# Nanobody design against a peptidase M15C domain-containing protein

Target, a peptidase M15C domain-containing protein: MINTRDIAALHPIVAAKARAFLESCNAQGIELLVTSTYRDHDSQDALYAQGRSRPGKKVTNAKGGQSFHNWRVAFDVVPLRLGKPVWGTACEDRRLWLRIGAIGKAHGLDWAGDWTRFREYPHFQYTGGRSLADFQAGKGL

Starting nanobody, numbered sequentially along the chain: QVQLVESGGGLVQAGGSLRLSCAASGSDSDIDIAGWYRQAPGKQRELVAAIFDKNILNYADSVKGRFTLSRDNAKNTVYLQMNSLKPEDTAVYYCNVFLDLEYWGQGTQVTVSS

Predicted starting complex, target first:
Amino acid sequence: MINTRDIAALHPIVAAKARAFLESCNAQGIELLVTSTYRDHDSQDALYAQGRSRPGKKVTNAKGGQSFHNWRVAFDVVPLRLGKPVWGTACEDRRLWLRIGAIGKAHGLDWAGDWTRFREYPHFQYTGGRSLADFQAGKGL
Amino acid sequence: QVQLVESGGGLVQAGGSLRLSCAASGSDSDIDIAGWYRQAPGKQRELVAAIFDKNILNYADSVKGRFTLSRDNAKNTVYLQMNSLKPEDTAVYYCNVFLDLEYWGQGTQVTVSS
Repeated sequence: MINTRDIAALHPIVAAKARAFLESCNAQGIELLVTSTYRDHDSQDALYAQGRSRPGKKVTNAKGGQSFHNWRVAFDVVPLRLGKPVWGTACEDRRLWLRIGAIGKAHGLDWAGDWTRFREYPHFQYTGGRSLADFQAGKGL
Repeated sequence: QVQLVESGGGLVQAGGSLRLSCAASGSDSDIDIAGWYRQAPGKQRELVAAIFDKNILNYADSVKGRFTLSRDNAKNTVYLQMNSLKPEDTAVYYCNVFLDLEYWGQGTQVTVSS
């Protein structure tokens, strides 16, 4: 099972965008921690089982192959403030997240903070206009 | 309140040129991040060109060498010079700026006939 935070585990096109995005954020005084990149199907199924067939809190509604992380085209970040993750999304934290989202989009990434359904401020991806079904059918980037 | 006014779209024959403008009003802040995005019917909105951190420009591969993004800070305006236009450039073009918050223009139609 593979569940990594390594940018090199992303599809090369996505990795290049992710590196440029992180560099731009850093140049603007925003330090980001990459918290997730690639997860294989088995790791995704294990996460899905948590809080269902296995103990713990539910952390995903996606089975193996149902997350863009399974296809090397998504990654999660969190900004650091004085070395500590900023998980909050209200007030000044929301402004910080909006700025991070804007920088990511300016690098051609899709930002899940703009989604009306299943909004995720940490999540960025690049699918090249392909759907999840396309990736499942082997029609990826 | 911040308002974005987009202009410069229209119908043009393949090989032609258009210049899009996006003027921001109602803010004391300088434009921090600015860009143009486009959306063709039935497709996702995609980045065309963005400028941030003063000296960094990012262009979609499909427009490199043909489109030039620029800004005039005195007028708080962002421009997209589109040369050598192709039918596949047909889309609604949206200005996007980040001042204190993120703002989007209403969109301007660009149609390239061939």

All structures and binding changes described here are computed predictions, not measurements.

## F98E

The F98E swap in CDR3 was predicted to bind far worse than the starting design, which remained the baseline. The nanobody's F98 had rested against L98, R99 and A102 on a target helix, and with glutamate there, no reliable binding pose emerged. Although the target's R99 offered a possible charge partner, the site probably needed the broad nonpolar surface of the ring more.

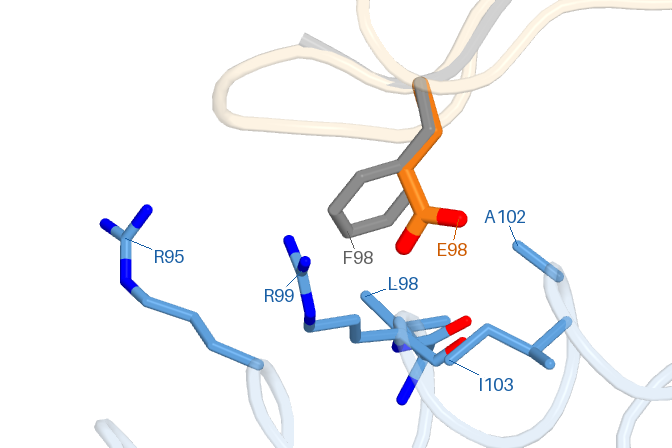
F98E laid onto the earlier design's pose near target L98, R99 and A102, with the old side chain gray, the new one orange and target residues blue. Each close-up shows one of several predicted models, with close polar atoms joined by dashes; the text counts only contacts that most of the models share.

## D32E, F52I and L101G

Predicted affinity increased with D32E, F52I and L101G together, and this mutant became the baseline. In CDR1, E32 kept the salt bridge that aspartate had made with target R99, using a side chain one carbon longer. In CDR2, I52 preserved the phenylalanine's contacts with target A106 and H107 but leaned on Q28 instead of S24. In CDR3, L101 had only grazed target R95 and L98, and glycine made no lasting contact.

The longer acid or the more compact hydrophobe may have fitted better, but none of the three swaps was tested alone, so the gain belonged to the set.

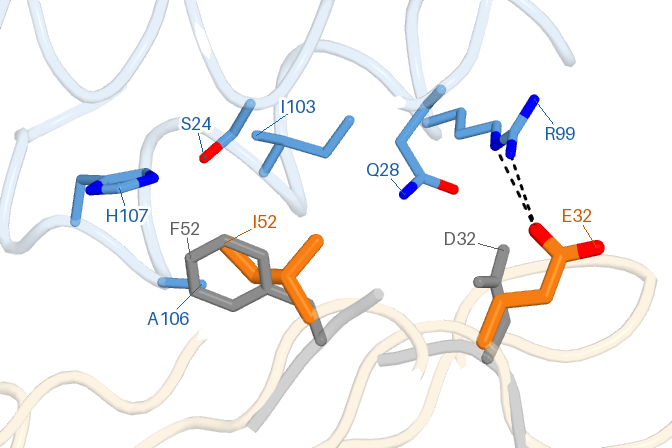
F52I and D32E with target S24, Q28, R99, A106 and H107.

## G101E

G101E ranked about level with the baseline and was not kept. Where glycine had made no steady contact, glutamate just brushed target L98 and formed no salt bridge. The nanobody's framework residue Y37 also lost its packing against target K105 and its hydrogen bond to the A106 backbone, at no evident cost. Position 101 appeared to lie at the rim of the interface, where an acid could remain in water.

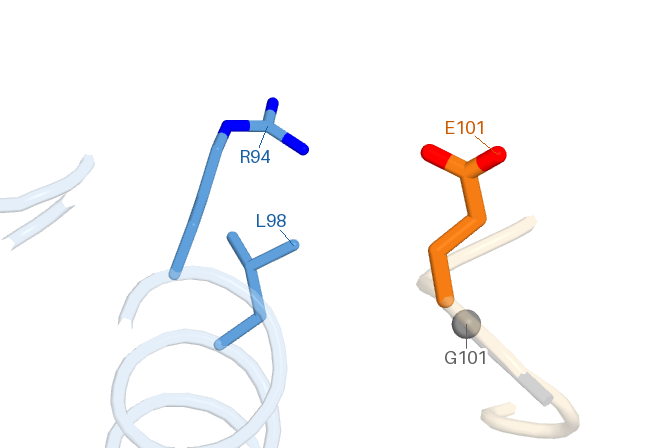
G101E with target R94 and L98.

## E32V, I52V and D53Y

Combining E32V, I52V and D53Y brought a predicted loss, and the baseline stood. Valine at 32 gave up the salt bridge to target R99 and found nothing in its place. The shorter V52 touched target I103, whereas isoleucine had reached Q28, A106 and H107. Next door in CDR2, Y53 packed against target Q28, which aspartate had scarcely met. The nanobody's Y37 lost the same two contacts as in the previous mutant.

The missing charge pair and reduced packing at 52 were both plausible causes, though their effects could not be separated from that of the tyrosine.

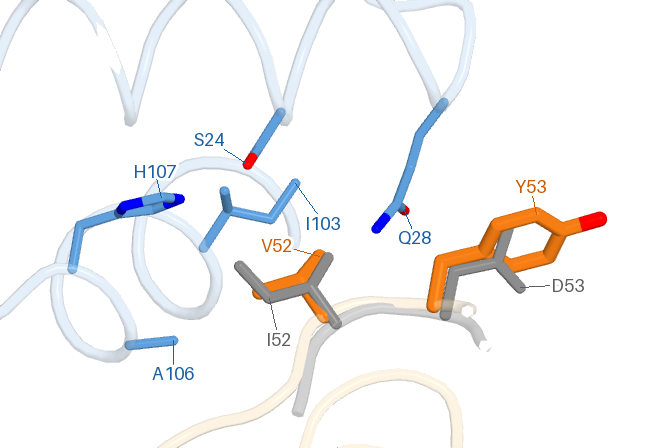
I52V and D53Y with target Q28, I103, A106 and H107.

## N58Y

N58Y ranked far lower than the baseline and was dropped. The CDR2 asparagine had hydrogen-bonded to the backbone of target A106, and the tyrosine mutant could not be placed on the target with confidence. A bond to backbone demands a particular distance and angle. Tyrosine carries its polar group much farther out on a bulky ring, so it probably could neither reproduce that bond nor fit the same space.

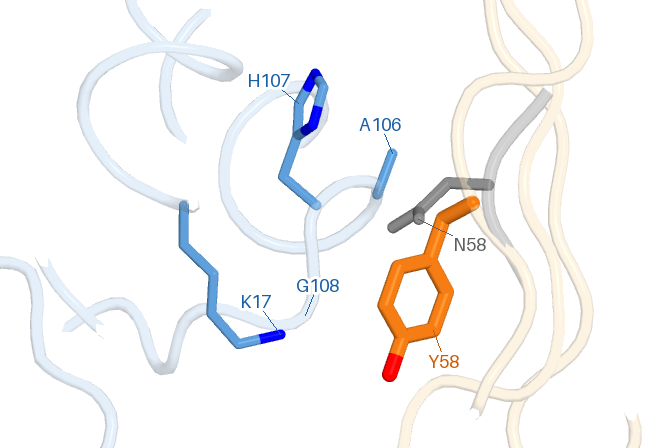
N58Y laid onto the earlier design's pose near target A106, H107 and G108.

## I33V

I33V, in CDR1, was predicted to bind better and became the new baseline. Isoleucine had packed against target A102 and I103. Valine, one methyl group smaller, kept the A102 contact, while the nanobody's I52 picked up I103. Elsewhere, the framework lost the Y37 packing on target K105, the Y37 bond to the A106 backbone and the L47 contact with G108.

Trimming position 33 may have let CDR1 and CDR2 settle more comfortably around the helix, although the contacts alone did not clearly account for the gain.

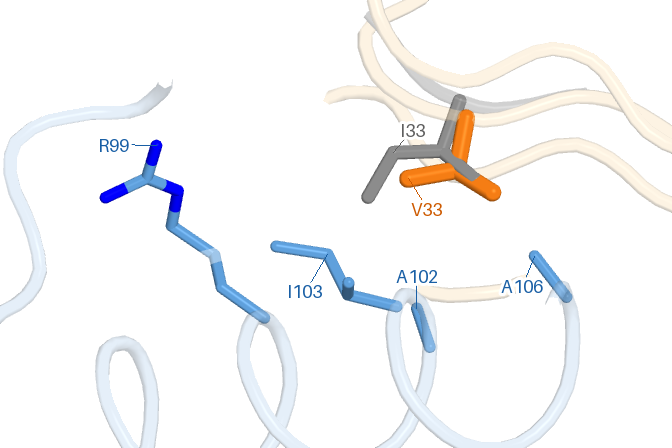
I33V with target R99, A102, I103 and A106.

## E32R

Predicted affinity decreased with E32R, so glutamate stayed. The swap replaced a salt bridge to target R99 with two positive charges close together. R32 did pack against target Q28 and R99 and made a backbone hydrogen bond with Q28. The nanobody's D53 also gained a hydrogen bond to Q28, while I52 shifted from target Q28 and I103 toward S24.

The new contacts evidently did not make up for what was lost. The simplest reading was that target R99 favored an acidic partner, consistent with the earlier loss in the mutant containing E32V.

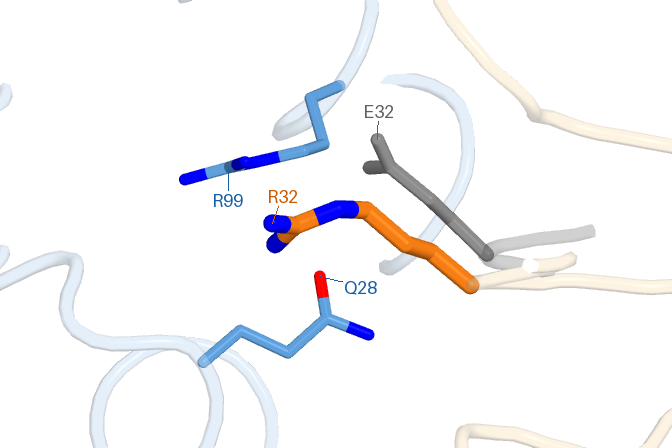
E32R with target Q28 and R99.

## I52P, N58P and F98L

The mutant carrying I52P, N58P and F98L was predicted to bind far worse and was discarded. It had no dependable pose, and three established contacts had been altered at once: I52 against target Q28, I103, A106 and H107, N58 against the A106 backbone, and F98 against L98, R99 and A102.

Proline restricts the backbone and lacks an amide hydrogen, so two of them could have distorted CDR2. Leucine kept position 98 hydrophobic, but its own effect could not be judged in this company.

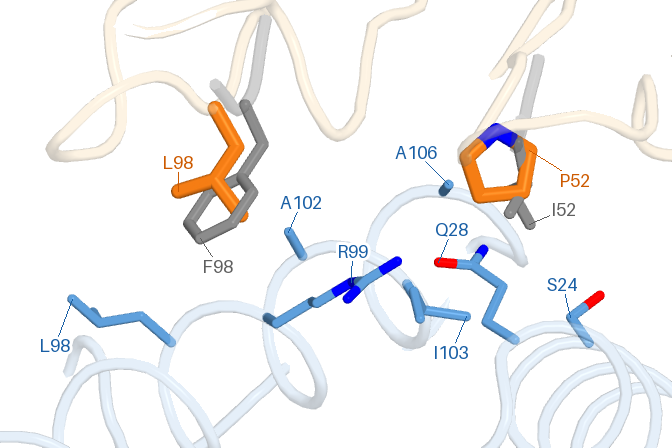
I52P and F98L with target Q28, L98, R99, A102, I103 and A106.

## E102T

E102T, in CDR3, ranked lower and was not carried forward. The glutamate had formed a salt bridge with target K105 while sitting near the like-charged D114. Threonine removed both interactions and only skimmed target L98 and K105. The framework gained packing, with Y37 on target K105, Q44 on G129 and L47 on G108.

The result suggested that the salt bridge was worth more than relief from D114 and the added framework contacts combined.

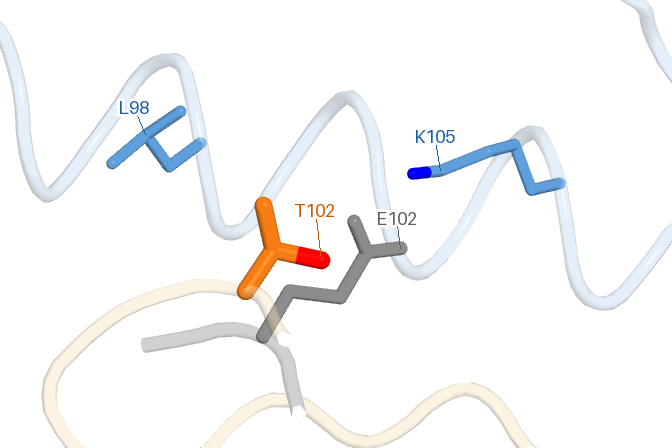
E102T with target L98 and K105.

## D53G

D53G gave a predicted gain and was adopted as the baseline. In the preceding baseline, the CDR2 aspartate had packed against target Q28. Glycine hardly touched it, and no new contact appeared elsewhere, so added packing could not explain the improvement.

Removing the side chain may have spared the cost of partly burying a charge that had no salt-bridge partner. Glycine may also have allowed an easier turn in the loop beside I52.

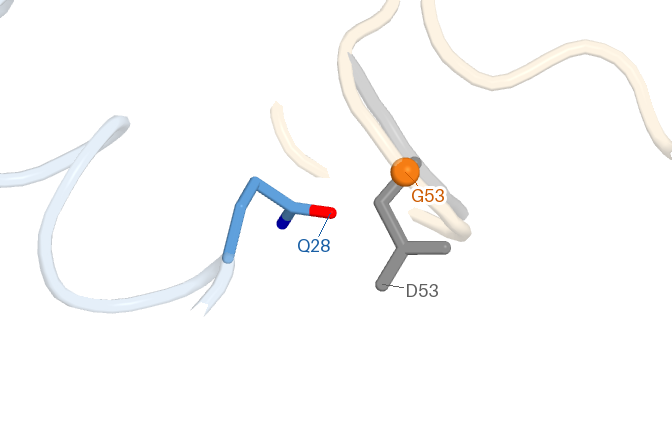
D53G with target Q28.

## V33F, G53Q and F98M

V33F, G53Q and F98M together caused a large predicted loss, leaving the baseline unchanged. No convincing pose was found for this mutant. In the baseline, V33 sat against target A102 and I103, G53 lay at the edge of Q28, and F98 covered L98, R99 and A102.

A phenyl ring at 33 could well have crowded a site where even isoleucine had ranked below valine. However, glutamine also removed the flexibility of glycine, and methionine replaced a flat ring with a flexible chain, so no single swap could be blamed.

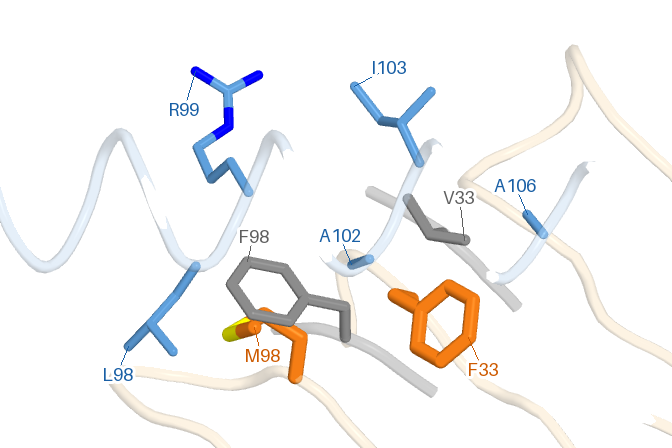
F98M and V33F with target L98, R99, A102, I103 and A106.

## V33P, A50V and N58Y

Predicted affinity fell sharply with V33P, A50V and N58Y, and none was retained. This mutant also lacked a trustworthy pose. The swaps changed the valine packed on target A102 and I103, the CDR2 alanine packed on A106, and the asparagine bonded to the A106 backbone.

N58Y alone had already produced a large predicted loss and may have been sufficient here. The mutant therefore said little about proline at 33 or valine at 50.

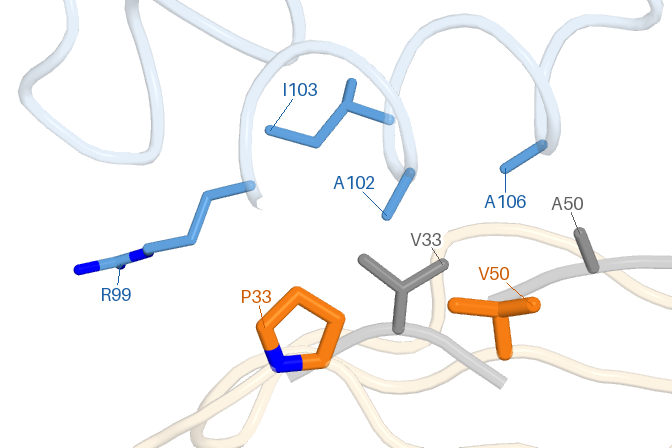
V33P and A50V with target A102, I103 and A106.

## I52Q

I52Q was predicted to bind worse, and isoleucine was kept. Glutamine hydrogen-bonded to both the side chain and the backbone of target S24 and packed against S24 and Q28, but abandoned I103, A106 and H107. Other contacts shifted with it: the nanobody's L57 gained target A106 and H107, I56 lost S24, and N58 lost its bond to the A106 backbone.

The polar side chain appeared to draw CDR2 into a less favorable arrangement, trading hydrophobic packing and the N58 bond for hydrogen bonds that water could supply just as well.

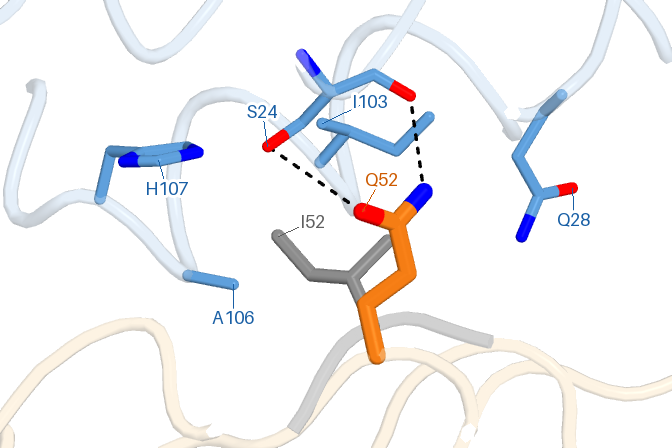
I52Q with target S24, Q28, I103, A106 and H107.

## G101D

G101D left predicted affinity essentially unchanged, so glycine remained. Aspartate made only a glancing contact with target L98, where glycine had made no steady one, and the nanobody's neighboring D100 gained a backbone hydrogen bond with target R95. As with G101E, an acid at this peripheral position seemed to be tolerated without helping.

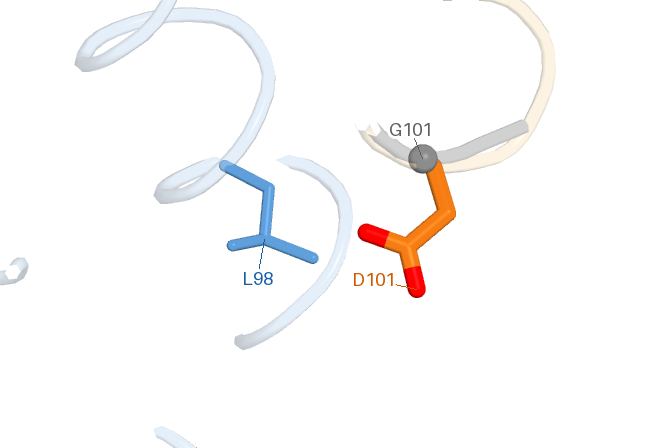
G101D with target L98.

## A50K

A50K ranked far below the baseline and was rejected. Alanine had packed directly against target A106, and with lysine the complex no longer took a well-defined pose. Contact between two alanines implied a very close approach. A long, charged side chain probably had no room there and would have brought positive charge toward target K105.

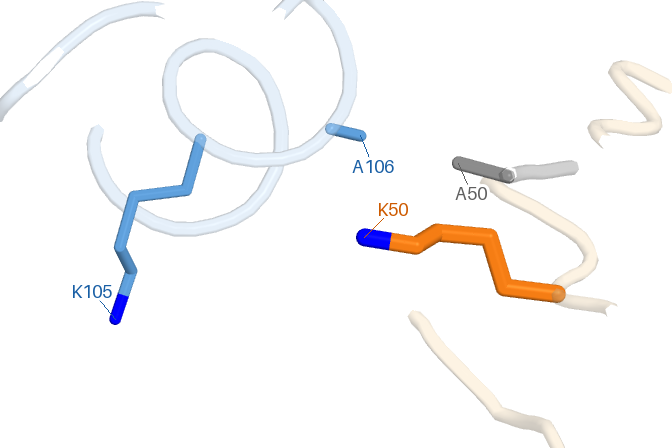
A50K with target K105 and A106.

## The final design

The best design overall was the baseline reached with D53G: QVQLVESGGGLVQAGGSLRLSCAASGSDSDIEVAGWYRQAPGKQRELVAAIIGKNILNYADSVKGRFTLSRDNAKNTVYLQMNSLKPEDTAVYYCNVFLDGEYWGQGTQVTVSS

It carried D32E, I33V, F52I, D53G and L101G, had a confidently modelled interface, and was predicted to bind far better than the starting nanobody.

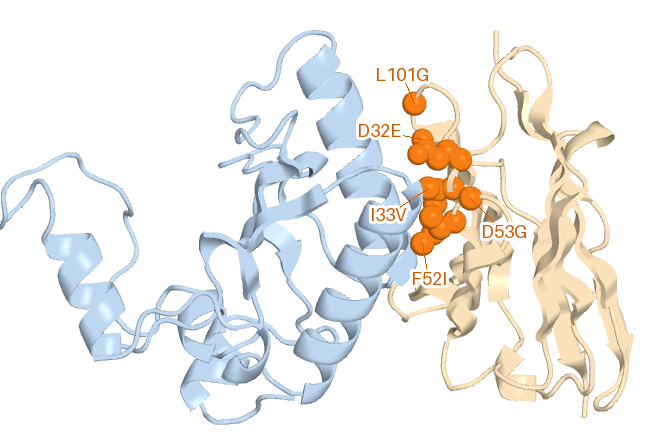
The whole final complex, with the target pale blue, the nanobody pale orange and side chains that differ from the start shown as orange spheres.

## What the predictions favored

The predictions favored a close, nonpolar fit along the target's helical stretch from L98 to H107. The nanobody's aromatic F98 covered target L98, R99 and A102, the compact V33 met A102 and I103, and the hydrophobic I52 spanned Q28, I103, A106 and H107. Target A106 was the focus, with the tiny A50 and framework L47 packed against it and the short, polar N58 bonded to its backbone. The nanobody's Y37 added a bond to the target K105 backbone, and I56 rested on S24.

Around that core, the predictions favored two acids on the nanobody, E32 for target R99 and E102 for target K105. Glycine did better than aspartate at nanobody position 53, while glycine and either acid were about equal at 101.

The swaps to avoid, by these predictions, were an acid at 98, a long charged residue at 50, a bulky ring at 58, a polar residue at 52, and removal or reversal of either acid's charge. Extra contacts were a poor guide, as several mutants gained them and ranked lower, while both single swaps with a predicted gain made a side chain smaller.